This site on a ferrous iron transporter FeoA-like domain-containing protein poses a problem of mixed chemistry: exposed hydrophobic side chains lie among acidic and basic ones, and covering a charge costs it its contact with water. The binder is an antibody Fv. Nothing here has been assayed, and all structures and effects on binding are a model's predictions.

Target sequence: MKTQNITQAFPLAMASQGEWVKIDRVVGGKNLFKRLIAMGLIEETELQVLQRQKGNGIVVARGETRLALGIGMANKIMVVPIEEN

Starting Fv: VH: DVQLQESGPSLVKPSQTLSLTCSVTGDLIALRENSWIRKFPGNRLEYMGFVDYDGSIGYNPSLKSRISITRDTSKNQYYLDLNSVTTEDTATYYCANNRRKYWGQGTLVTVSA VL: DIVLTQSPATLSVTPGNSVSLSCRASQSVDLFLHWYQQKSHESPRLLIKYAKFLSSGIPSRFSGSGSGTDFTLSINSVETEDFGMYFCQQSFDLPPTFGGGTKLEIK

This is the structural model for those sequences.
């Protein structure tokens, strides 16, 4: 019997418009990680996907702040779904 | 709940190898950075090294010739080997996971002749 | 190695008052500075990551600020459970290093 309840994470680039997600982990090098820290996009950060842009990535809300992320960056941010309350 | 537990000897003789195991439940070590930290008498903390989600490792240069950190993702365990210990390696050893968000309770290892 | 100097070494406070703890780095660590609490006979507990981001489960009375070389951990309205040791730690450069700690104790 499987004893661990591990929530499956998926790339932020795959999240649906309107979806609420939480950053589970970032995959990539130190330079990418420094950029994400500066944008406040670290583990446990909660985001709402505001819109998806063809070929150019995704727009998310972090609280009152809106952030546009390129597809490459959004593919390296692994997220889990959460409920908006 | 994520839990970490250090296991291994509490007493090691000088010149021997100190070997410790960190057993993790509640999360998969294959997804996280897994590290070892030790606390010396006198409350000084030292970061020893890590093994990351992709298998890459990084060691404190002061320990580089003596330290090895490995993992077995099928057992959800990771390991510390510290070679050629001296009494100066006496410390409480902690494993820490997910960039030090979760810590084990620590195990005191005494190096004594 | 990057040296982190914490001050004061000991800070006495009456519960309900606010305090600030200092960590200075010998060279810039950008935002790669973290704060831990360690009470007697317990493991370190991550409070603040990357200078200012609260770790999950940590009360909002804790906050962090700073970048580069000067960093501050603030505790608004100290509670009795907050007494213990506080360490800063940089992850900017190898080896990661810790400060010497500040002991927060009841006045």
């Amino acid at each position: 019997m499987k004893t661990q309840n591990i929530t499956q994470a998926f790339p932020l680039a795959m999240a649906s418009q309107g979806e609420w997600v939480k950053i589970d982990r970032v995959v990539g090098g130190k330079n990418l990680f420094k950029r994400l820290i500066a944008m406040g996009l670290i583990e446990e950060t909660e985001l709402q996907v505001l819109q998806r842009q063809k070929g150019n990535g995704i727009v998310v809300a972090r609280g009152e702040t809106r952030l546009a992320l390129g597809i490459g960056m959004a593919n390296k941010i692994m997220v889990v779904p959460i409920e908006e309350n | 709940d994520v839990q970490l537990q250090e296991s291994g000897p509490s007493l090691v003789k000088p010149s021997q190898t100190l070997s410790l195991t960190c057993s993790v439940t509640g999360d998969l070590i294959a997804l996280r950075e897994n590290s070892w930290i030790r606390k010396f008498p006198g409350n000084r903390l030292e970061y020893m090294g890590f093994v990351d989600y992709d298998g890459s490792i990084g060691y404190n240069p002061s320990l580089k010739s003596r330290i090895s950190i490995t993992r077995d993702t099928s057992k959800n365990q990771y390991y510390l080997d510290l070679n050629s210990v001296t009494t100066e390696d006496t410390a409480t050893y902690y494993c820490a996971n997910n960039r030090r968000k979760y810590w084990g309770q620590g195990t005191l290892v005494t190096v004594s002749a | 190695d990057i040296v982190l100097t914490q001050s004061p070494a000991t800070l006495s406070v009456t519960p309900g008052n606010s305090v600030s703890l200092s960590c200075r780095a010998s060279q810039s660590v950008d935002l790669f500075l973290h704060w831990y609490q360690q009470k007697s006979h317990e493991s370190p507990r991550l409070l603040i990551k990357y200078a200012k981001f609260l770790s999950s489960g940590i009360p909002s009375r804790f906050s962090g600020s700073g970048s580069g070389t000067d960093f501050t951990l603030s505790i608004n309205s100290v509670e009795t459970e907050d007494f213990g040791m506080y360490f800063c730690q940089q992850s900017f450069d190898l080896p990661p290093t810790f400060g010497g700690g500040t002991k927060l104790e009841i006045k």

Numbering is sequential along each chain. Binder residues are marked heavy or light, and unmarked residues belong to the target. Each design is built on and compared with the reference, the best design so far, which is initially the starting Fv.

## Design 1

The predicted binding call for heavy G26->T, heavy D27->W and heavy Y53->W is a large loss. In the reference, heavy Y53 in CDR-H2 rests on V27 and hydrogen-bonds to the G28 backbone, while the two CDR-H1 residues graze Q4 and I6. Added bulk may be the problem, but the variant cannot be placed reliably enough to tell.

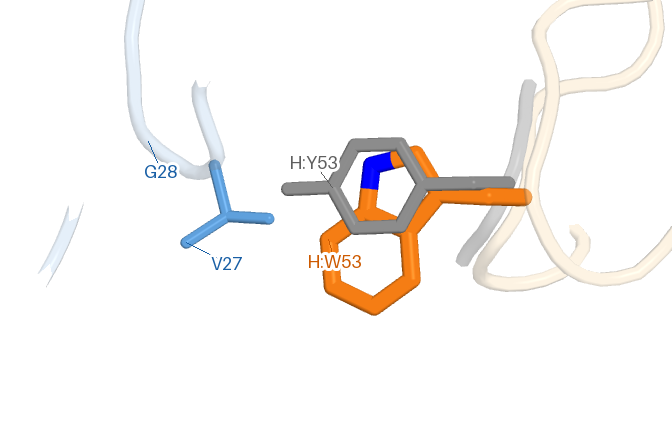
Heavy Y53->W is overlaid on the earlier pose near V27 and G28, with the old side chain gray, the new one orange and target residues blue. The close-ups each come from a single predicted structure, whose polar contacts are dashed; the text goes by what most predictions agree on, which may be fewer bonds.

## Design 2

Next to the reference, the variant with heavy G58->Y, heavy R99->K and light F92->D is predicted to bind better, and it replaces the reference. Light D92 in CDR-L3 keeps a backbone hydrogen bond to K30 and adds a salt bridge, a plausible but unisolated source of the gain. Heavy K99 still pairs with E43 but leaves F33, and light Y50 gains packing and a hydrogen bond with E43. Heavy position 58 makes no stable contact.

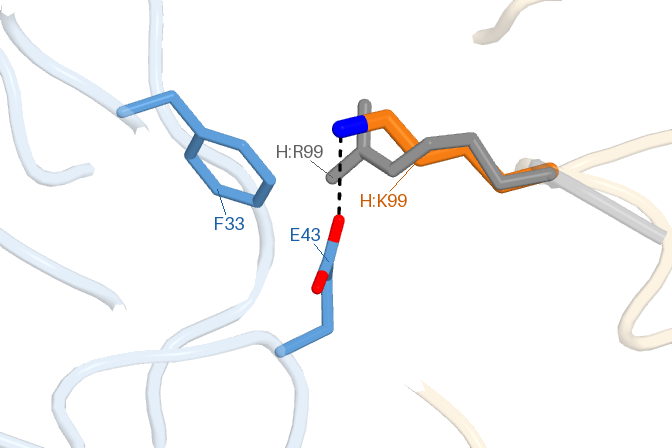
Heavy R99->K is shown with F33 and E43.

## Design 3

With heavy K101->R and light D30->W, the modelled association seems to improve, and both swaps are carried forward. Light position 30 in CDR-L1 trades a salt bridge with K34 for packing against K34 and I37, suggesting that a broad ring suits this helix face. Heavy R101 in CDR-H3 retains the E44 salt bridge, although it approaches the like-charged K22. Either swap could be responsible.

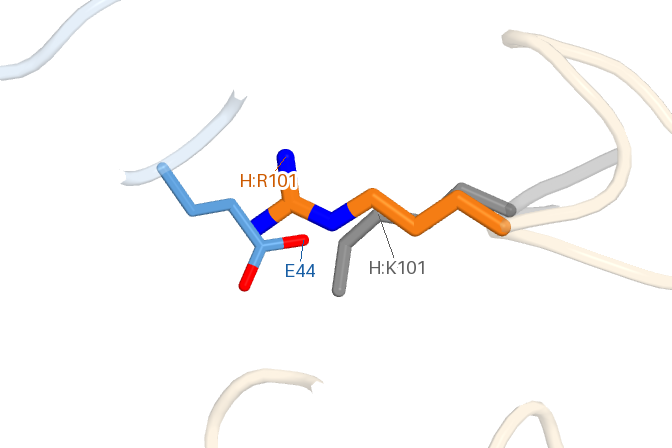
Heavy K101->R is shown with E44.

## Design 4

The computed call for heavy S56->D and heavy R100->L is essentially no change, so the reference stays. Neither position, in CDR-H2 and CDR-H3 respectively, engages the target steadily before or after.

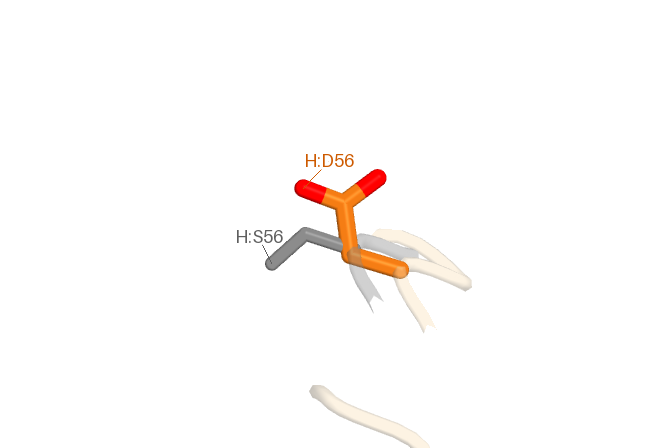
Heavy S56->D is shown with no target residue near enough to draw.

## Design 5

Against the reference, the light S56->Y and light D92->P variant is predicted to bind far worse. Light Y56 keeps its backbone hydrogen bond to E44, but light P92 loses both links to K30. Proline lacks a charge and a backbone NH, which makes it the likelier cause.

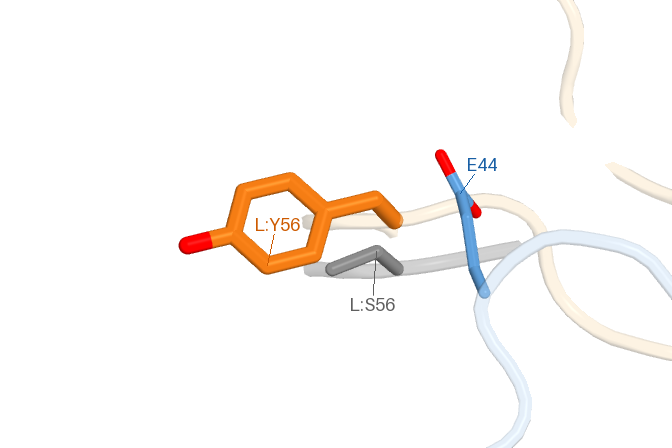
Light S56->Y is shown with E44.

## Design 6

With heavy L31->E, heavy S56->D and heavy N98->R, the modelled association seems to hold, and the reference is unchanged. Heavy E31 forms a salt bridge with R25 and heavy R98 another with D24, while heavy D56 remains out of contact. Heavy R101 stops packing against E44, which may offset the new pairs.

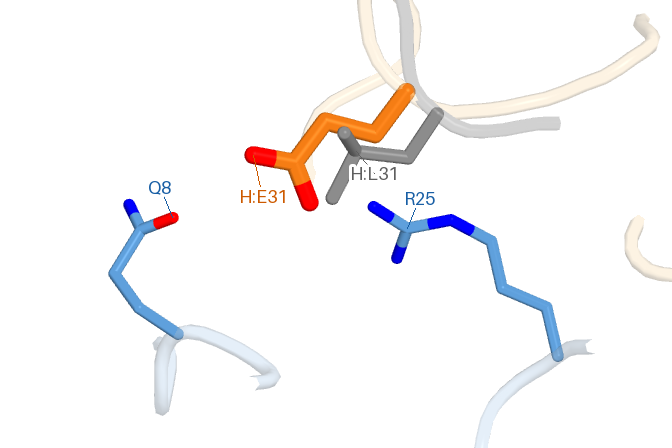
Heavy L31->E is shown with Q8 and R25.

## Design 7

The predicted call for heavy D27->N and light L31->V is a large loss. Heavy position 27 still only brushes I6, and light V31 sits against I37, which the leucine hardly reaches. These contacts do not explain the result.

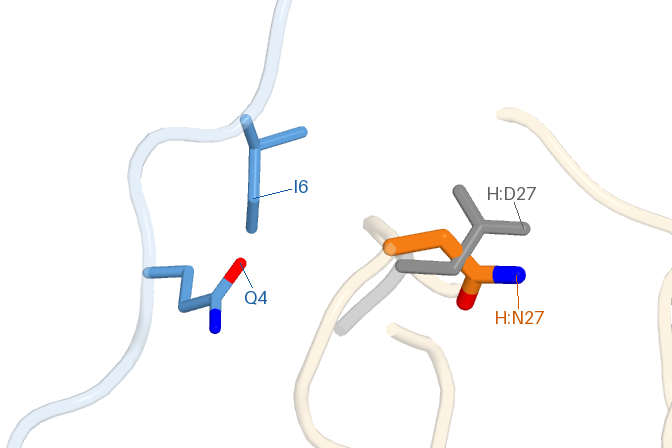
Heavy D27->N is shown with Q4 and I6.

## Design 8

Compared with the reference, the heavy R101->K, light K49->M and light D92->W variant is expected to bind far worse. In the framework, light M49 retains packing on I42 but loses the E44 salt bridge and the hydrogen bond to the E43 backbone. Light W92 lies against K30 and K34 but gives up the K30 salt bridge. Heavy K101 still pairs with E44, so the two lost charges are the likelier explanation.

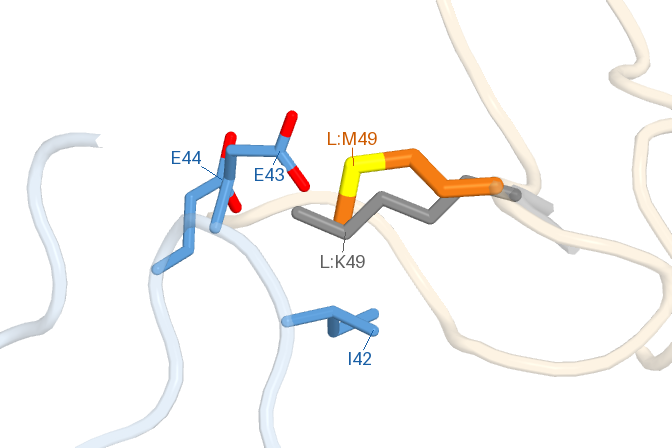
Light K49->M is shown with I42, E43 and E44.

## Design 9

With heavy K99->L, light K49->Y and light F53->S, the modelled association deteriorates sharply. The swaps remove lysines paired with E43 and E44, along with a ring covering G40 and I42. Any of these losses could matter, and no dependable structure emerges to show what replaces them.

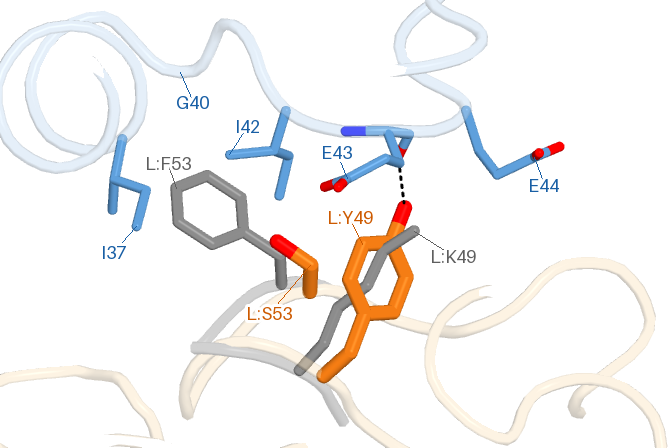
Light K49->Y and light F53->S are shown with I37, G40, I42, E43 and E44.

## Design 10

The computed call for heavy D27->R, heavy R32->F and light Y50->L is a large loss. Heavy F32 forfeits the arginine's salt bridge and hydrogen bond with D24. Light L50 in CDR-L2 still touches I37 and I42 but loses F33 and E43, consistent with its shorter reach and missing hydroxyl. Both may contribute, while heavy position 27 stays peripheral.

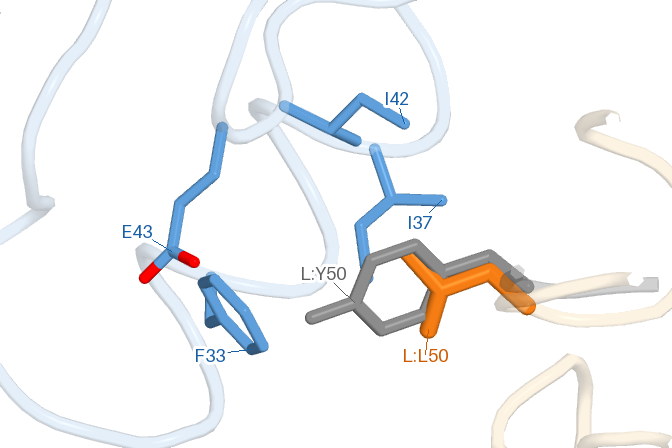
Light Y50->L is shown with F33, I37, I42 and E43.

## Design 11

Next to the reference, the heavy G26->N, heavy D27->E and light S55->A variant is predicted to bind about equally well, and it is not adopted. Both heavy positions still skim I6, and light A55 loses only a marginal contact with E44. The rim appears to tolerate these modest swaps.

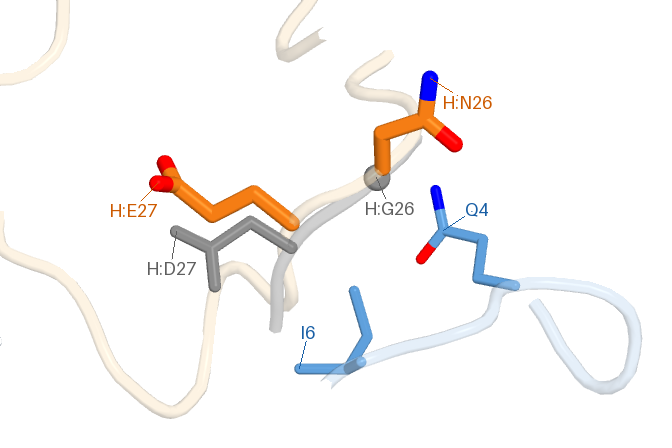
Heavy G26->N and heavy D27->E are shown with Q4 and I6.

## Design 12

With heavy R101->E and light Y50->I, the predicted association weakens greatly. The variant has no reliable placement, but an acid replacing the partner of E44 would probably repel it. Isoleucine also lacks the ring and hydroxyl with which light Y50 spans F33, I37, I42 and E43.

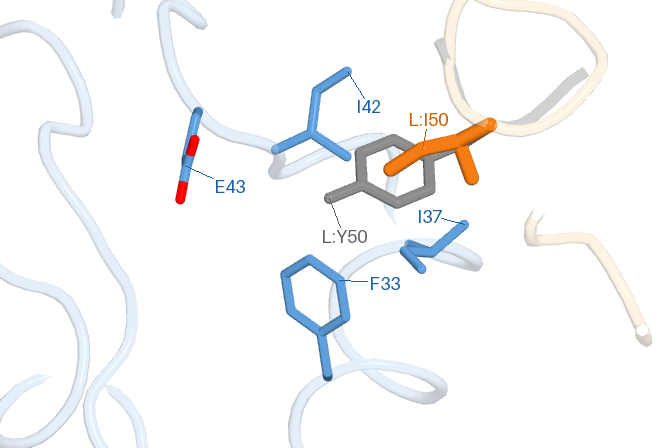
Light Y50->I is shown with F33, I37, I42 and E43.

## Design 13

The predicted call for light W30->T and light L31->I is a large loss. Light T30 loses the tryptophan's contacts with K34 and I37, while light I31 settles against I37. The missing ring may be responsible, but both this design and design 7 put a beta-branched residue at light position 31, which may itself be unfavorable.

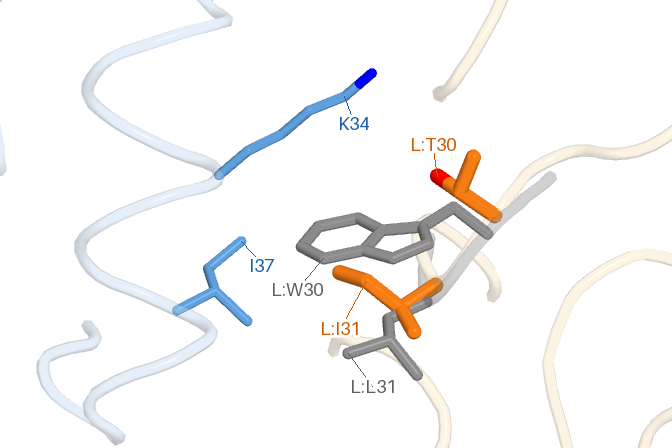
Light W30->T and light L31->I are shown with K34 and I37.

## Design 14

Relative to the reference, the heavy I29->V, heavy N98->R and heavy R100->L variant is predicted to bind better, and it becomes the reference. Heavy R98 in CDR-H3 adds a salt bridge with D24, while the other two positions stay off the target. The same bridge brings no net gain in design 6, so its value may depend on the accompanying swaps.

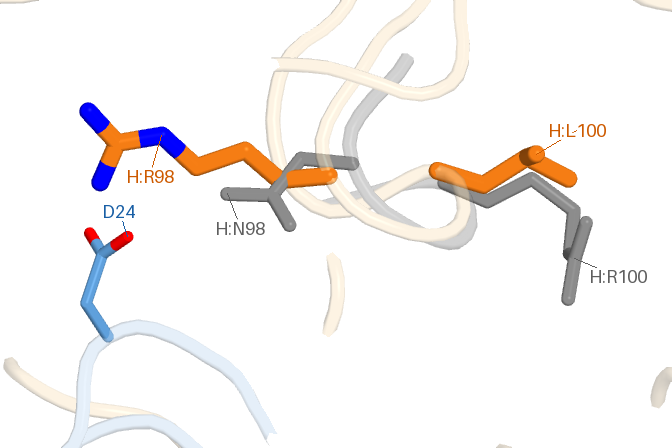
Heavy N98->R and heavy R100->L are shown with D24.

## Design 15

With heavy L31->E, heavy R98->K and heavy K99->H, the modelled association seems to deteriorate. Heavy E31 pairs with R25, and heavy K98 preserves the D24 bridge. Heavy H99 reaches F33 but exchanges the E43 salt bridge for a hydrogen bond. Histidine is mostly uncharged at neutral pH, which may account for the decline.

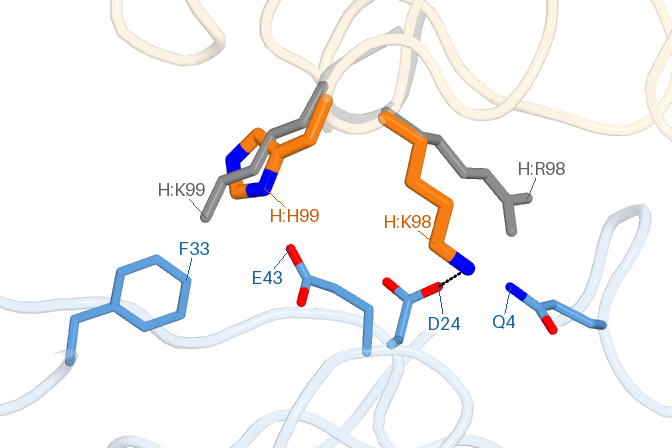
Heavy K99->H and heavy R98->K are shown with Q4, D24, F33 and E43.

## Design 16

The computed call for heavy G26->W, heavy R101->H and light K49->Y is a loss. Heavy H101 and light Y49 both hydrogen-bond to E43, but both salt bridges to E44 disappear, and heavy W26 finds no lasting contact. The binder also shifts, separating heavy R32 from its pairing with D24 and heavy L28 from I6. New contacts, including a hydrogen bond from heavy Y102 to E44, apparently do not compensate.

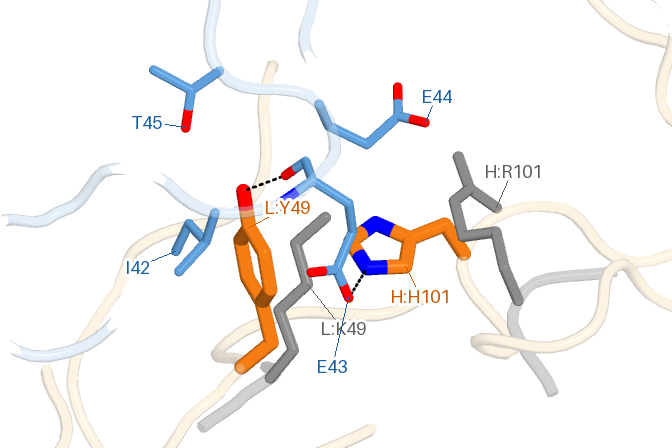
Light K49->Y and heavy R101->H are shown with I42, E43, E44 and T45.

## What the predictions favor

The best design overall is design 14, which also carries the swaps of designs 2 and 3. Its interface is modelled with confidence, and it is predicted to bind far better than the starting Fv.

Final Fv: VH: DVQLQESGPSLVKPSQTLSLTCSVTGDLVALRENSWIRKFPGNRLEYMGFVDYDGSIYYNPSLKSRISITRDTSKNQYYLDLNSVTTEDTATYYCANRKLRYWGQGTLVTVSA VL: DIVLTQSPATLSVTPGNSVSLSCRASQSVWLFLHWYQQKSHESPRLLIKYAKFLSSGIPSRFSGSGSGTDFTLSINSVETEDFGMYFCQQSDDLPPTFGGGTKLEIK

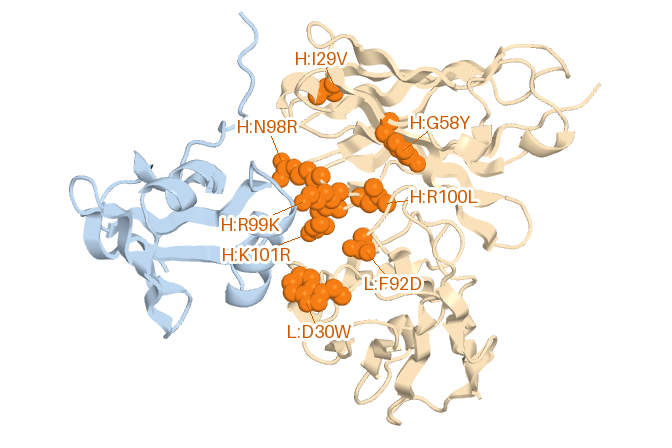
The final complex is shown with the target pale blue, the binder pale orange and the side chains that differ from the start as orange spheres.

The predictions favor aromatic cover of the hydrophobic patch formed by F33, I37 and I42, supplied by light W30, light F32, light Y50 and light F53. Around it they favor complementary charges: heavy R32 and heavy R98 at D24, heavy K99 at E43, heavy R101 and light K49 at E44, and light D92 at K30. Heavy L28 against I6 and a backbone hydrogen bond from light S56 to E44 complete the interface.

They disfavor designs that neutralize or reverse those charges, replace the rings with smaller side chains, or put a beta-branched residue at light position 31. Extra contacts alone are not enough, as neither design pairing heavy E31 with R25 is predicted to improve. Because the swaps come in groups, each single-position preference remains an inference.